# Tuning a nanobody against a DUF2147 protein

The target, a DUF2147 domain-containing protein from Alphaproteobacteria: MKPCSLPIAAASLLALCWPAAASAEPYYGLWRNPKDSVRVRTHPCGARLCGTVEWANDKAKADAREGGTENLVGTELFRDFRPGKNDIWRGKVFVPDMNKTFSGTLTVTDGGGTLRARGCLFAGVGCKSQYWTRIDEAAPR

The starting nanobody, numbered sequentially along its chain: QLQLVESGGGLVQAGGSMRLSCAASRNTAFMIVGWHRQAPGKQRELVAKILWTVTYYADSVKGRFTISRDNTKNTVYLQMNSLKVEDTAVYYCAASDLYDSDSYWGQGTQVTVSS

Co-folded model of the target and the binder:
Amino acid sequence: MKPCSLPIAAASLLALCWPAAASAEPYYGLWRNPKDSVRVRTHPCGARLCGTVEWANDKAKADAREGGTENLVGTELFRDFRPGKNDIWRGKVFVPDMNKTFSGTLTVTDGGGTLRARGCLFAGVGCKSQYWTRIDEAAPR
Amino acid sequence: QLQLVESGGGLVQAGGSMRLSCAASRNTAFMIVGWHRQAPGKQRELVAKILWTVTYYADSVKGRFTISRDNTKNTVYLQMNSLKVEDTAVYYCAASDLYDSDSYWGQGTQVTVSS
């Protein structure tokens, strides 16, 4: 929803109205992939959104080493995401098993509980999505 | 729900060539599909893998083996040239989704390279 209207050209009543910047806060957190083999923490990286592996199981670490990523924990999987149209964040996704980076998108859905990571062959053709689940970190501490 | 069937193995003399095929029961274009091999008494090792058009080869086979795919036939190929006795193994096709630790495996096909 845009809160803006076009300003009327009157010097005494200038209302500067910018589109609301997409908020990154719903995108921050800890997420597990569908098989819970990798857990990624999404975080700011400058003015961008990034995701760094915080935990991975032994098989995921072995697969990453085989593809040339020696230390999967600490590796950025989601790189330099920027807000785009329709609150869809665009950036790069690193695939450790192939040592290759692809373009991708991130979208938070289900009231903040699901992170949809989508990659496409080109121009929206041949797309596949993975749905990562938020890990609740609020301690009953 | 994904079935992989290897074919094309057999007996070949050292220096010869052979092509293995991995037929999939559905489209694998968006999966990492690869070939692994296991010689008697040894651990299974990666040979080559493909995602879209991006390929990876183990150092032991670079320049001799080529992985490719034909998406109209849901088939991934391994062309093996300049075969050596040490290439003798059961060759397995495997496919996995991105960031997924689960893999689908074929039953394997024997390749025997004689001197």

All structures and binding outcomes here were computed, not measured in an experiment.

## 1. Y56->L

The CDR2 swap Y56->L gave a far better predicted binder, which became the template for the next round. Tyrosine had hydrogen-bonded to the backbone of target E66, whereas leucine rested against target M98. Binder K49 also gained a salt bridge to E66. Together, these changes may have outweighed the contacts that CDR3 lost with target P96 and K59.

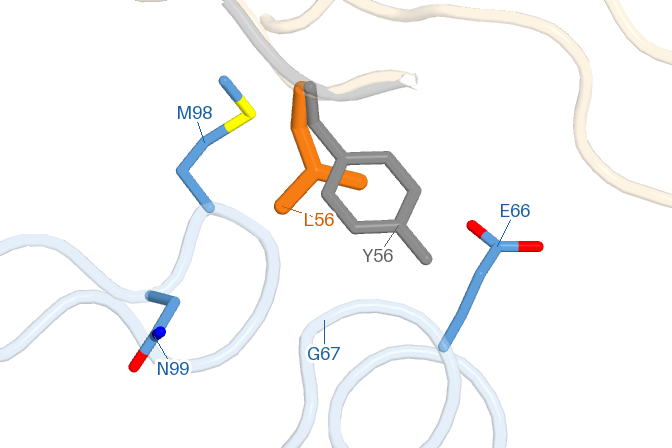
Y56->L near target E66 and M98, with the old side chain gray, the new one orange and target residues blue. Each close-up shows one of several predicted models, with close polar atoms joined by dashes; the text follows the consensus of the predictions, so the two can differ.

## 2. F30->D

With F30->D in CDR1, the design was a better predicted binder and took over as the template. Phenylalanine had touched target L121 and G126, while aspartate formed a salt bridge with target K128. Binder D97 lost its own bridge to that lysine, but binder W52 gained contact with target F102 and K128, so the benefit may reflect a wider rearrangement.

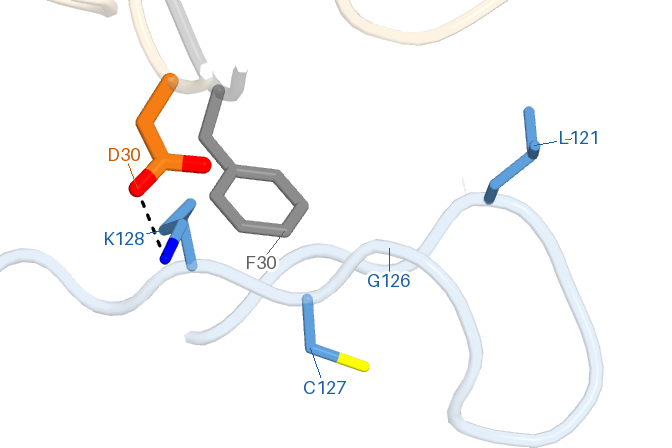
F30->D beside target L121, G126 and K128.

## 3. I32->Y

I32->Y, also in CDR1, produced a far poorer predicted binder and was dropped. Both side chains lay against target M98, so the contacts do not explain the decline. The larger, more polar ring may have fitted this spot badly.

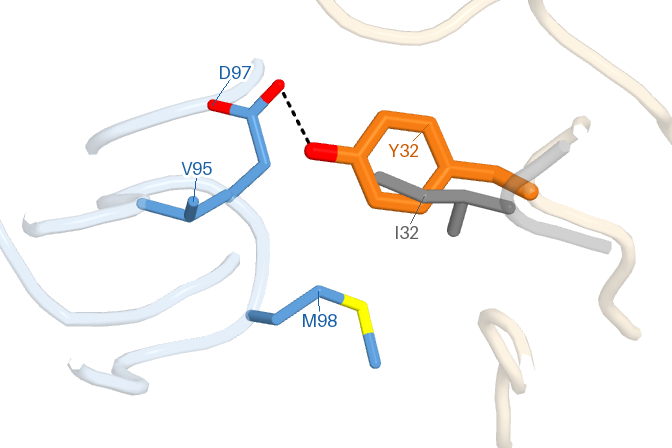
I32->Y with target V95, D97 and M98.

## 4. T55->N

The T55->N variant was a poorer predicted binder, so threonine stayed. Either residue only grazed target M98 from CDR2. A hydrogen bond between binder S103 and target K59 disappeared elsewhere, suggesting an indirect effect.

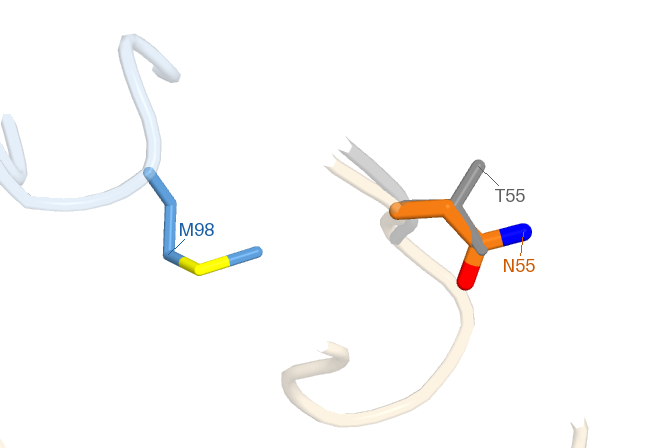
T55->N next to target M98.

## 5. L51->F

Predicted binding was about the same after L51->F in CDR2, and the template kept leucine. The ring preserved contact with target M98 and also reached target F102. This hydrophobic patch seemed to accept either side chain without rewarding the extra contact.

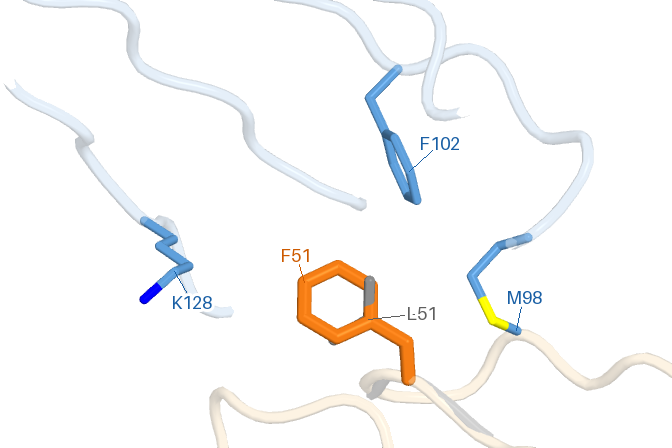
L51->F with target M98, F102 and K128.

## 6. S101->K

In CDR3, S101->K made a poorer predicted binder and was set aside. Serine had only brushed the target. Lysine touched target S37 and A60, bridged to target D97 and made a backbone hydrogen bond to target K59. Placing a positive charge near target K35 and K59 may have cost more than those contacts returned.

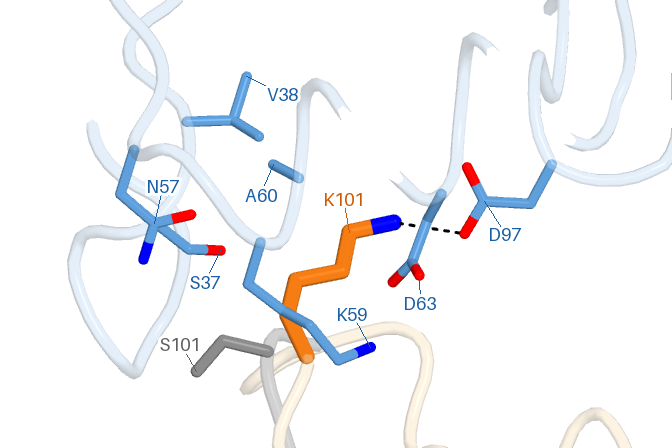
S101->K among target S37, K59, A60 and D97.

## 7. W52->H + S101->Q + D102->F

Combining W52->H + S101->Q + D102->F yielded a far poorer predicted binder, and none was kept. Histidine met target L121 and G126 in place of tryptophan's partners, F102, C127 and K128. Glutamine reached target K59 and D63, while the new phenylalanine gave up aspartate's salt bridge to target K35 and found no lasting partner. No single swap can be blamed.

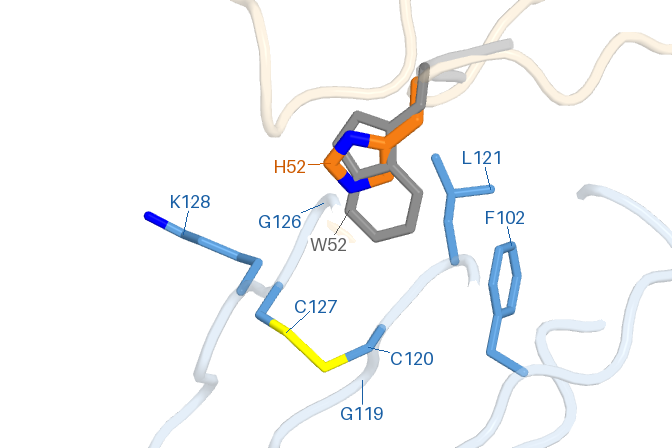
W52->H with target F102, L121, G126, C127 and K128.

## 8. V54->Y

V54->Y in CDR2 left the nanobody a poorer predicted binder, so valine remained. Tyrosine retained the contacts with target K100 and F102 and added L121. That does not account for the setback, though a bulky ring may be harder to accommodate here.

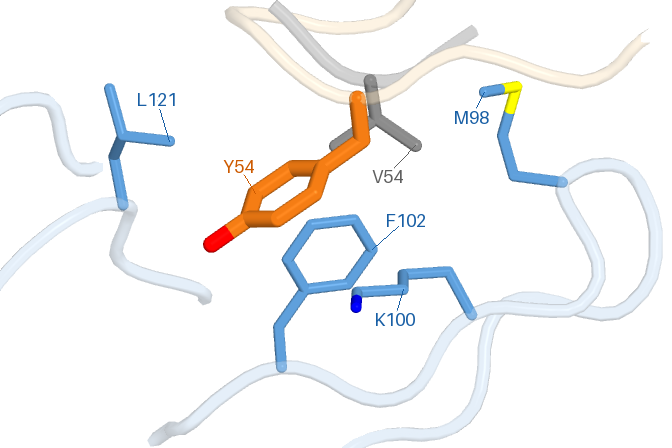
V54->Y near target K100, F102 and L121.

## 9. L56->I

L56->I resulted in a far poorer predicted binder and was discarded. Both isomers touched target M98, leaving no lost contact to blame. Isoleucine branches closer to the backbone, so shape may matter here more than hydrophobicity alone.

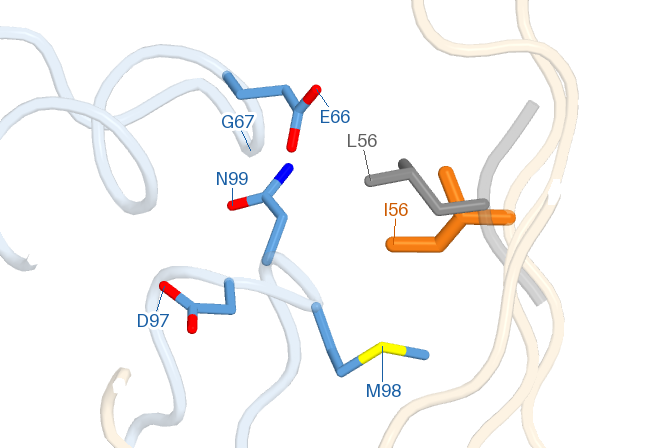
L56->I alongside target E66 and M98.

## 10. W52->F

The CDR2 swap W52->F made a better predicted binder and entered the template. Tryptophan had spanned target F102, C127 and K128, whereas phenylalanine settled against G126 and C127. Binder D97 regained its salt bridge to target K128, perhaps because the smaller ring left that lysine more room.

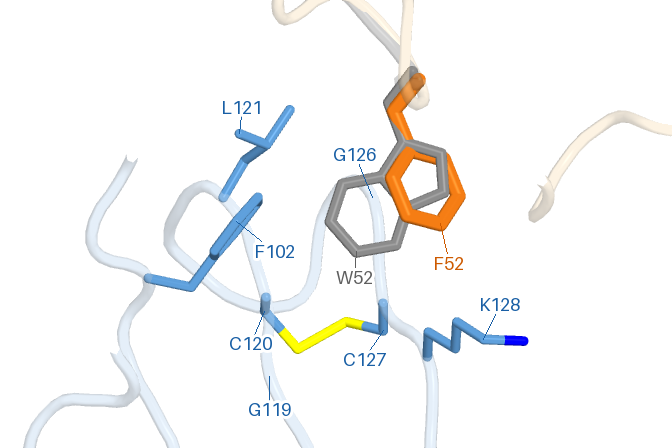
W52->F with target F102, G126, C127 and K128.

## 11. T53->N + D100->G + S101->E

Together, T53->N + D100->G + S101->E gave a better predicted binder, and all three were carried forward. Position 53 still only skimmed target L121. Glycine gave up aspartate's contacts with target K35 and K59. Glutamate, unlike the loosely engaged serine, lay along target N33, P34 and K35, hydrogen-bonding to N33 and the K35 backbone, while its own backbone bonded to target K59.

Nearby, binder L98 and Y99 each traded a backbone hydrogen bond for added packing. The loop appears to have resettled, but this round cannot assign credit to one swap.

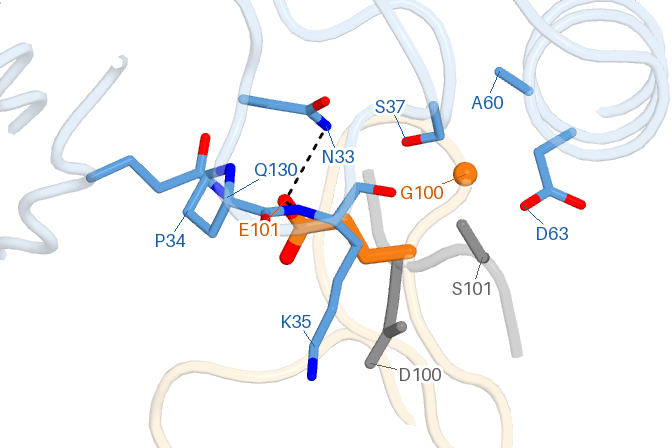
S101->E + D100->G near target N33, P34, K35 and S37.

## 12. D30->N + L98->V + E101->A

D30->N + L98->V + E101->A left predicted binding roughly level, and the template stood. Asparagine kept the backbone hydrogen bond to target K128 without the salt bridge. Valine held target V95 but lost K128, and alanine retained only a contact with target K35. Unless the swaps offset one another, neither negative charge was essential.

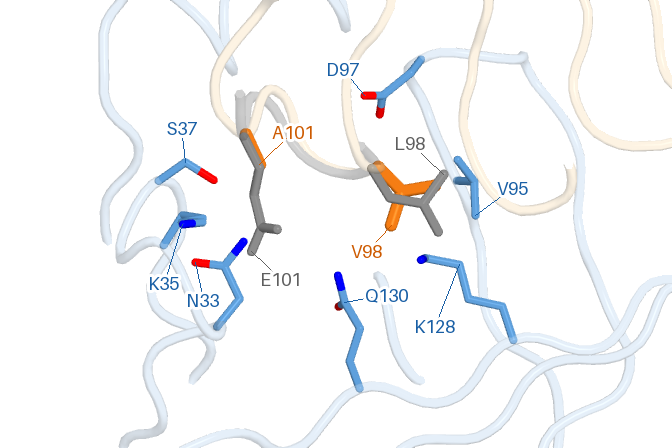
E101->A + L98->V with target N33, K35, V95 and K128.

## 13. K49->Y

After K49->Y in CDR2, the design was a far poorer predicted binder, so lysine stayed. It had bridged to target E66, hydrogen-bonded to the backbone of target D97 and leaned on target M98. The variant could not be placed reliably, leaving its contacts unknown. Tyrosine presumably could not replace a flexible chain with a charged tip.

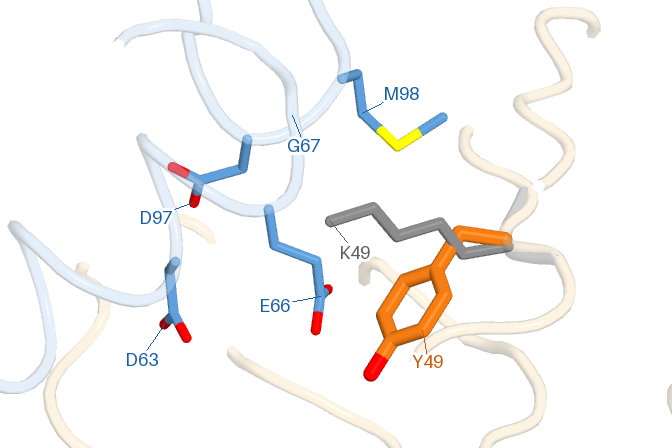
K49->Y laid onto the template's pose, near target E66, D97 and M98.

## 14. E101->S

Restoring serine with E101->S made neither a better nor a poorer predicted binder, and glutamate was retained. Serine still touched target K35 and kept the backbone bond to target K59, but lost the other hydrogen bonds. This suggests that round 11's gain owed little to glutamate alone.

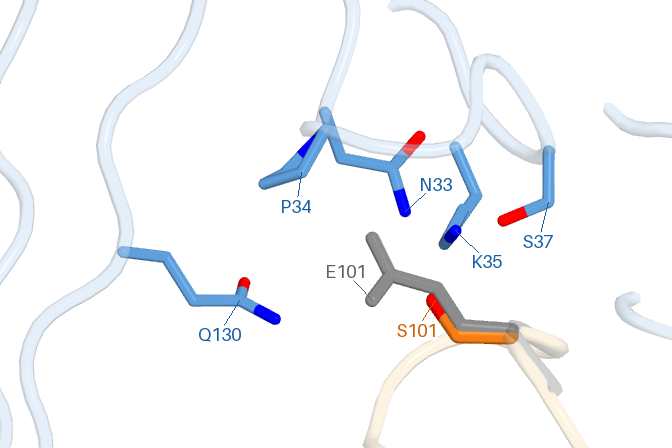
E101->S beside target N33, P34 and K35.

## 15. D102->W

The CDR3 swap D102->W gave a poorer predicted binder and was not adopted. A hydrogen bond to target D63 replaced the salt bridge to target K35, and binder H36 lost its bond to target E66. As in round 7, an aromatic residue here removed a charge pair that may be valuable.

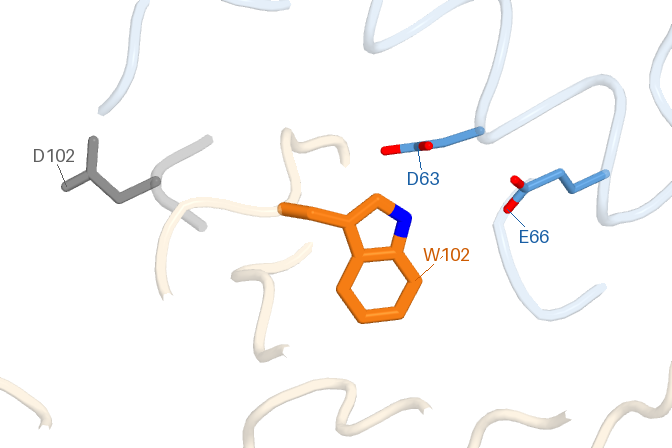
D102->W near target D63 and E66, with the old binder laid onto the new pose.

## 16. E101->Q

E101->Q made little difference to predicted binding, leaving the template unchanged. Glutamine preserved most of glutamate's contacts but lost the hydrogen bond to target N33, which bonded to the backbone of binder Y99 instead. Negative charge again looked dispensable here.

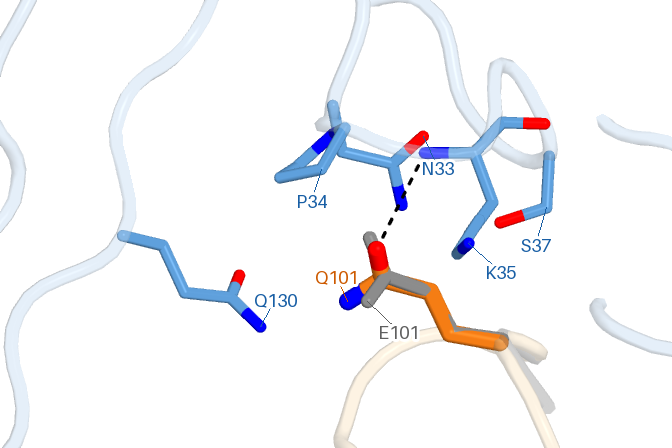
E101->Q with target N33, P34 and K35.

## 17. S103->N

With S103->N in CDR3, the nanobody was a comparable predicted binder, and serine stayed. Asparagine touched target K59 without serine's hydrogen bond, and binder E101 lost its backbone bond to that lysine. Either these bonds mattered little, or a new contact between binder V54 and target L121 compensated.

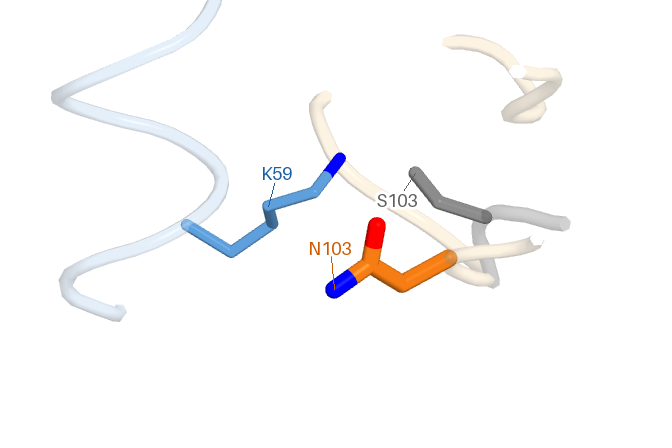
S103->N next to target K59.

## 18. K49->H + L56->H + Y99->N

K49->H + L56->H + Y99->N produced a far poorer predicted binder and was rejected. No dependable placement on the target emerged. In the template, K49 paired with target E66, L56 touched target M98, and Y99 nestled among target V38, L77, V95, P96, Q130 and W132 while hydrogen-bonding to the F94 backbone. Asparagine probably could not fill that largely hydrophobic pocket, although its effect cannot be separated from those of the histidines.

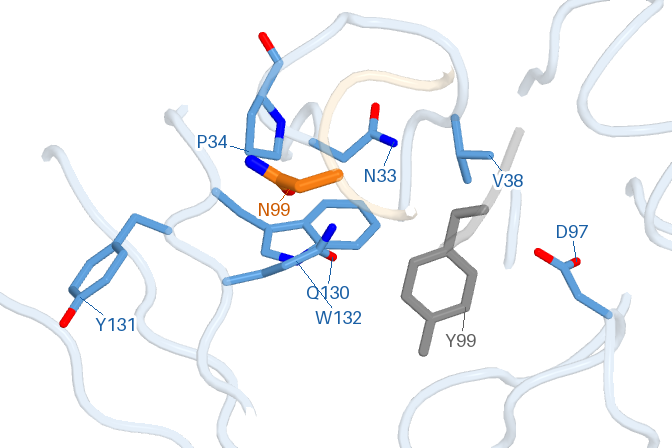
Y99->N laid onto the template's pose, near target V38, Q130 and W132.

## What this target wants from a binder

The best design came from round 11. It carried F30->D + W52->F + T53->N + Y56->L + D100->G + S101->E and was a far better predicted binder than the start.

Its sequence: QLQLVESGGGLVQAGGSMRLSCAASRNTADMIVGWHRQAPGKQRELVAKILFNVTLYADSVKGRFTISRDNTKNTVYLQMNSLKVEDTAVYYCAASDLYGEDSYWGQGTQVTVSS

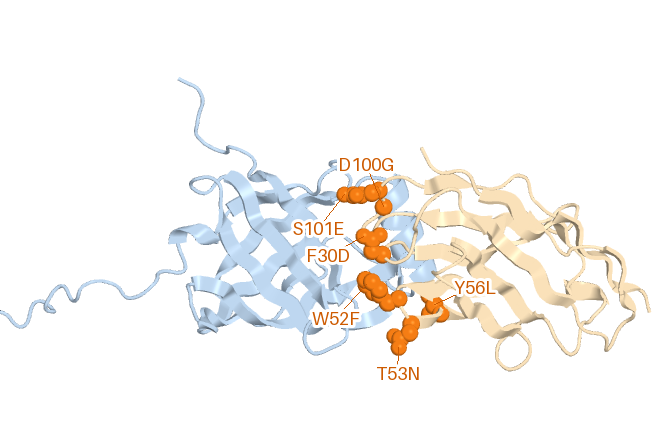
The final complex, with the target pale blue, the binder pale orange and side chains that differ from the start as orange spheres.

Around target M98, the predictions favor hydrophobic side chains of particular shapes: leucine at binder position 56, isoleucine at 32, and leucine or phenylalanine at 51. They also favor lysine at 49 facing target E66, compact valine at 54, and phenylalanine over tryptophan at 52, beside target L121 and C127.

In CDR3, binder Y99 appears to be an aromatic anchor, though it was never swapped alone, and aspartate at 102 suits target K35. At binder position 30, a small polar residue facing target K128 seems preferable to phenylalanine. Position 101 accepts glutamate, glutamine or serine, and 103 accepts serine or asparagine.

The predictions argue against tyrosine at 32, 49, 54 or 56, isoleucine at 56, asparagine at 55, lysine at 101 and tryptophan at 102. Extra contacts alone were an unreliable guide, and a side chain's fit and charge seemed to matter more.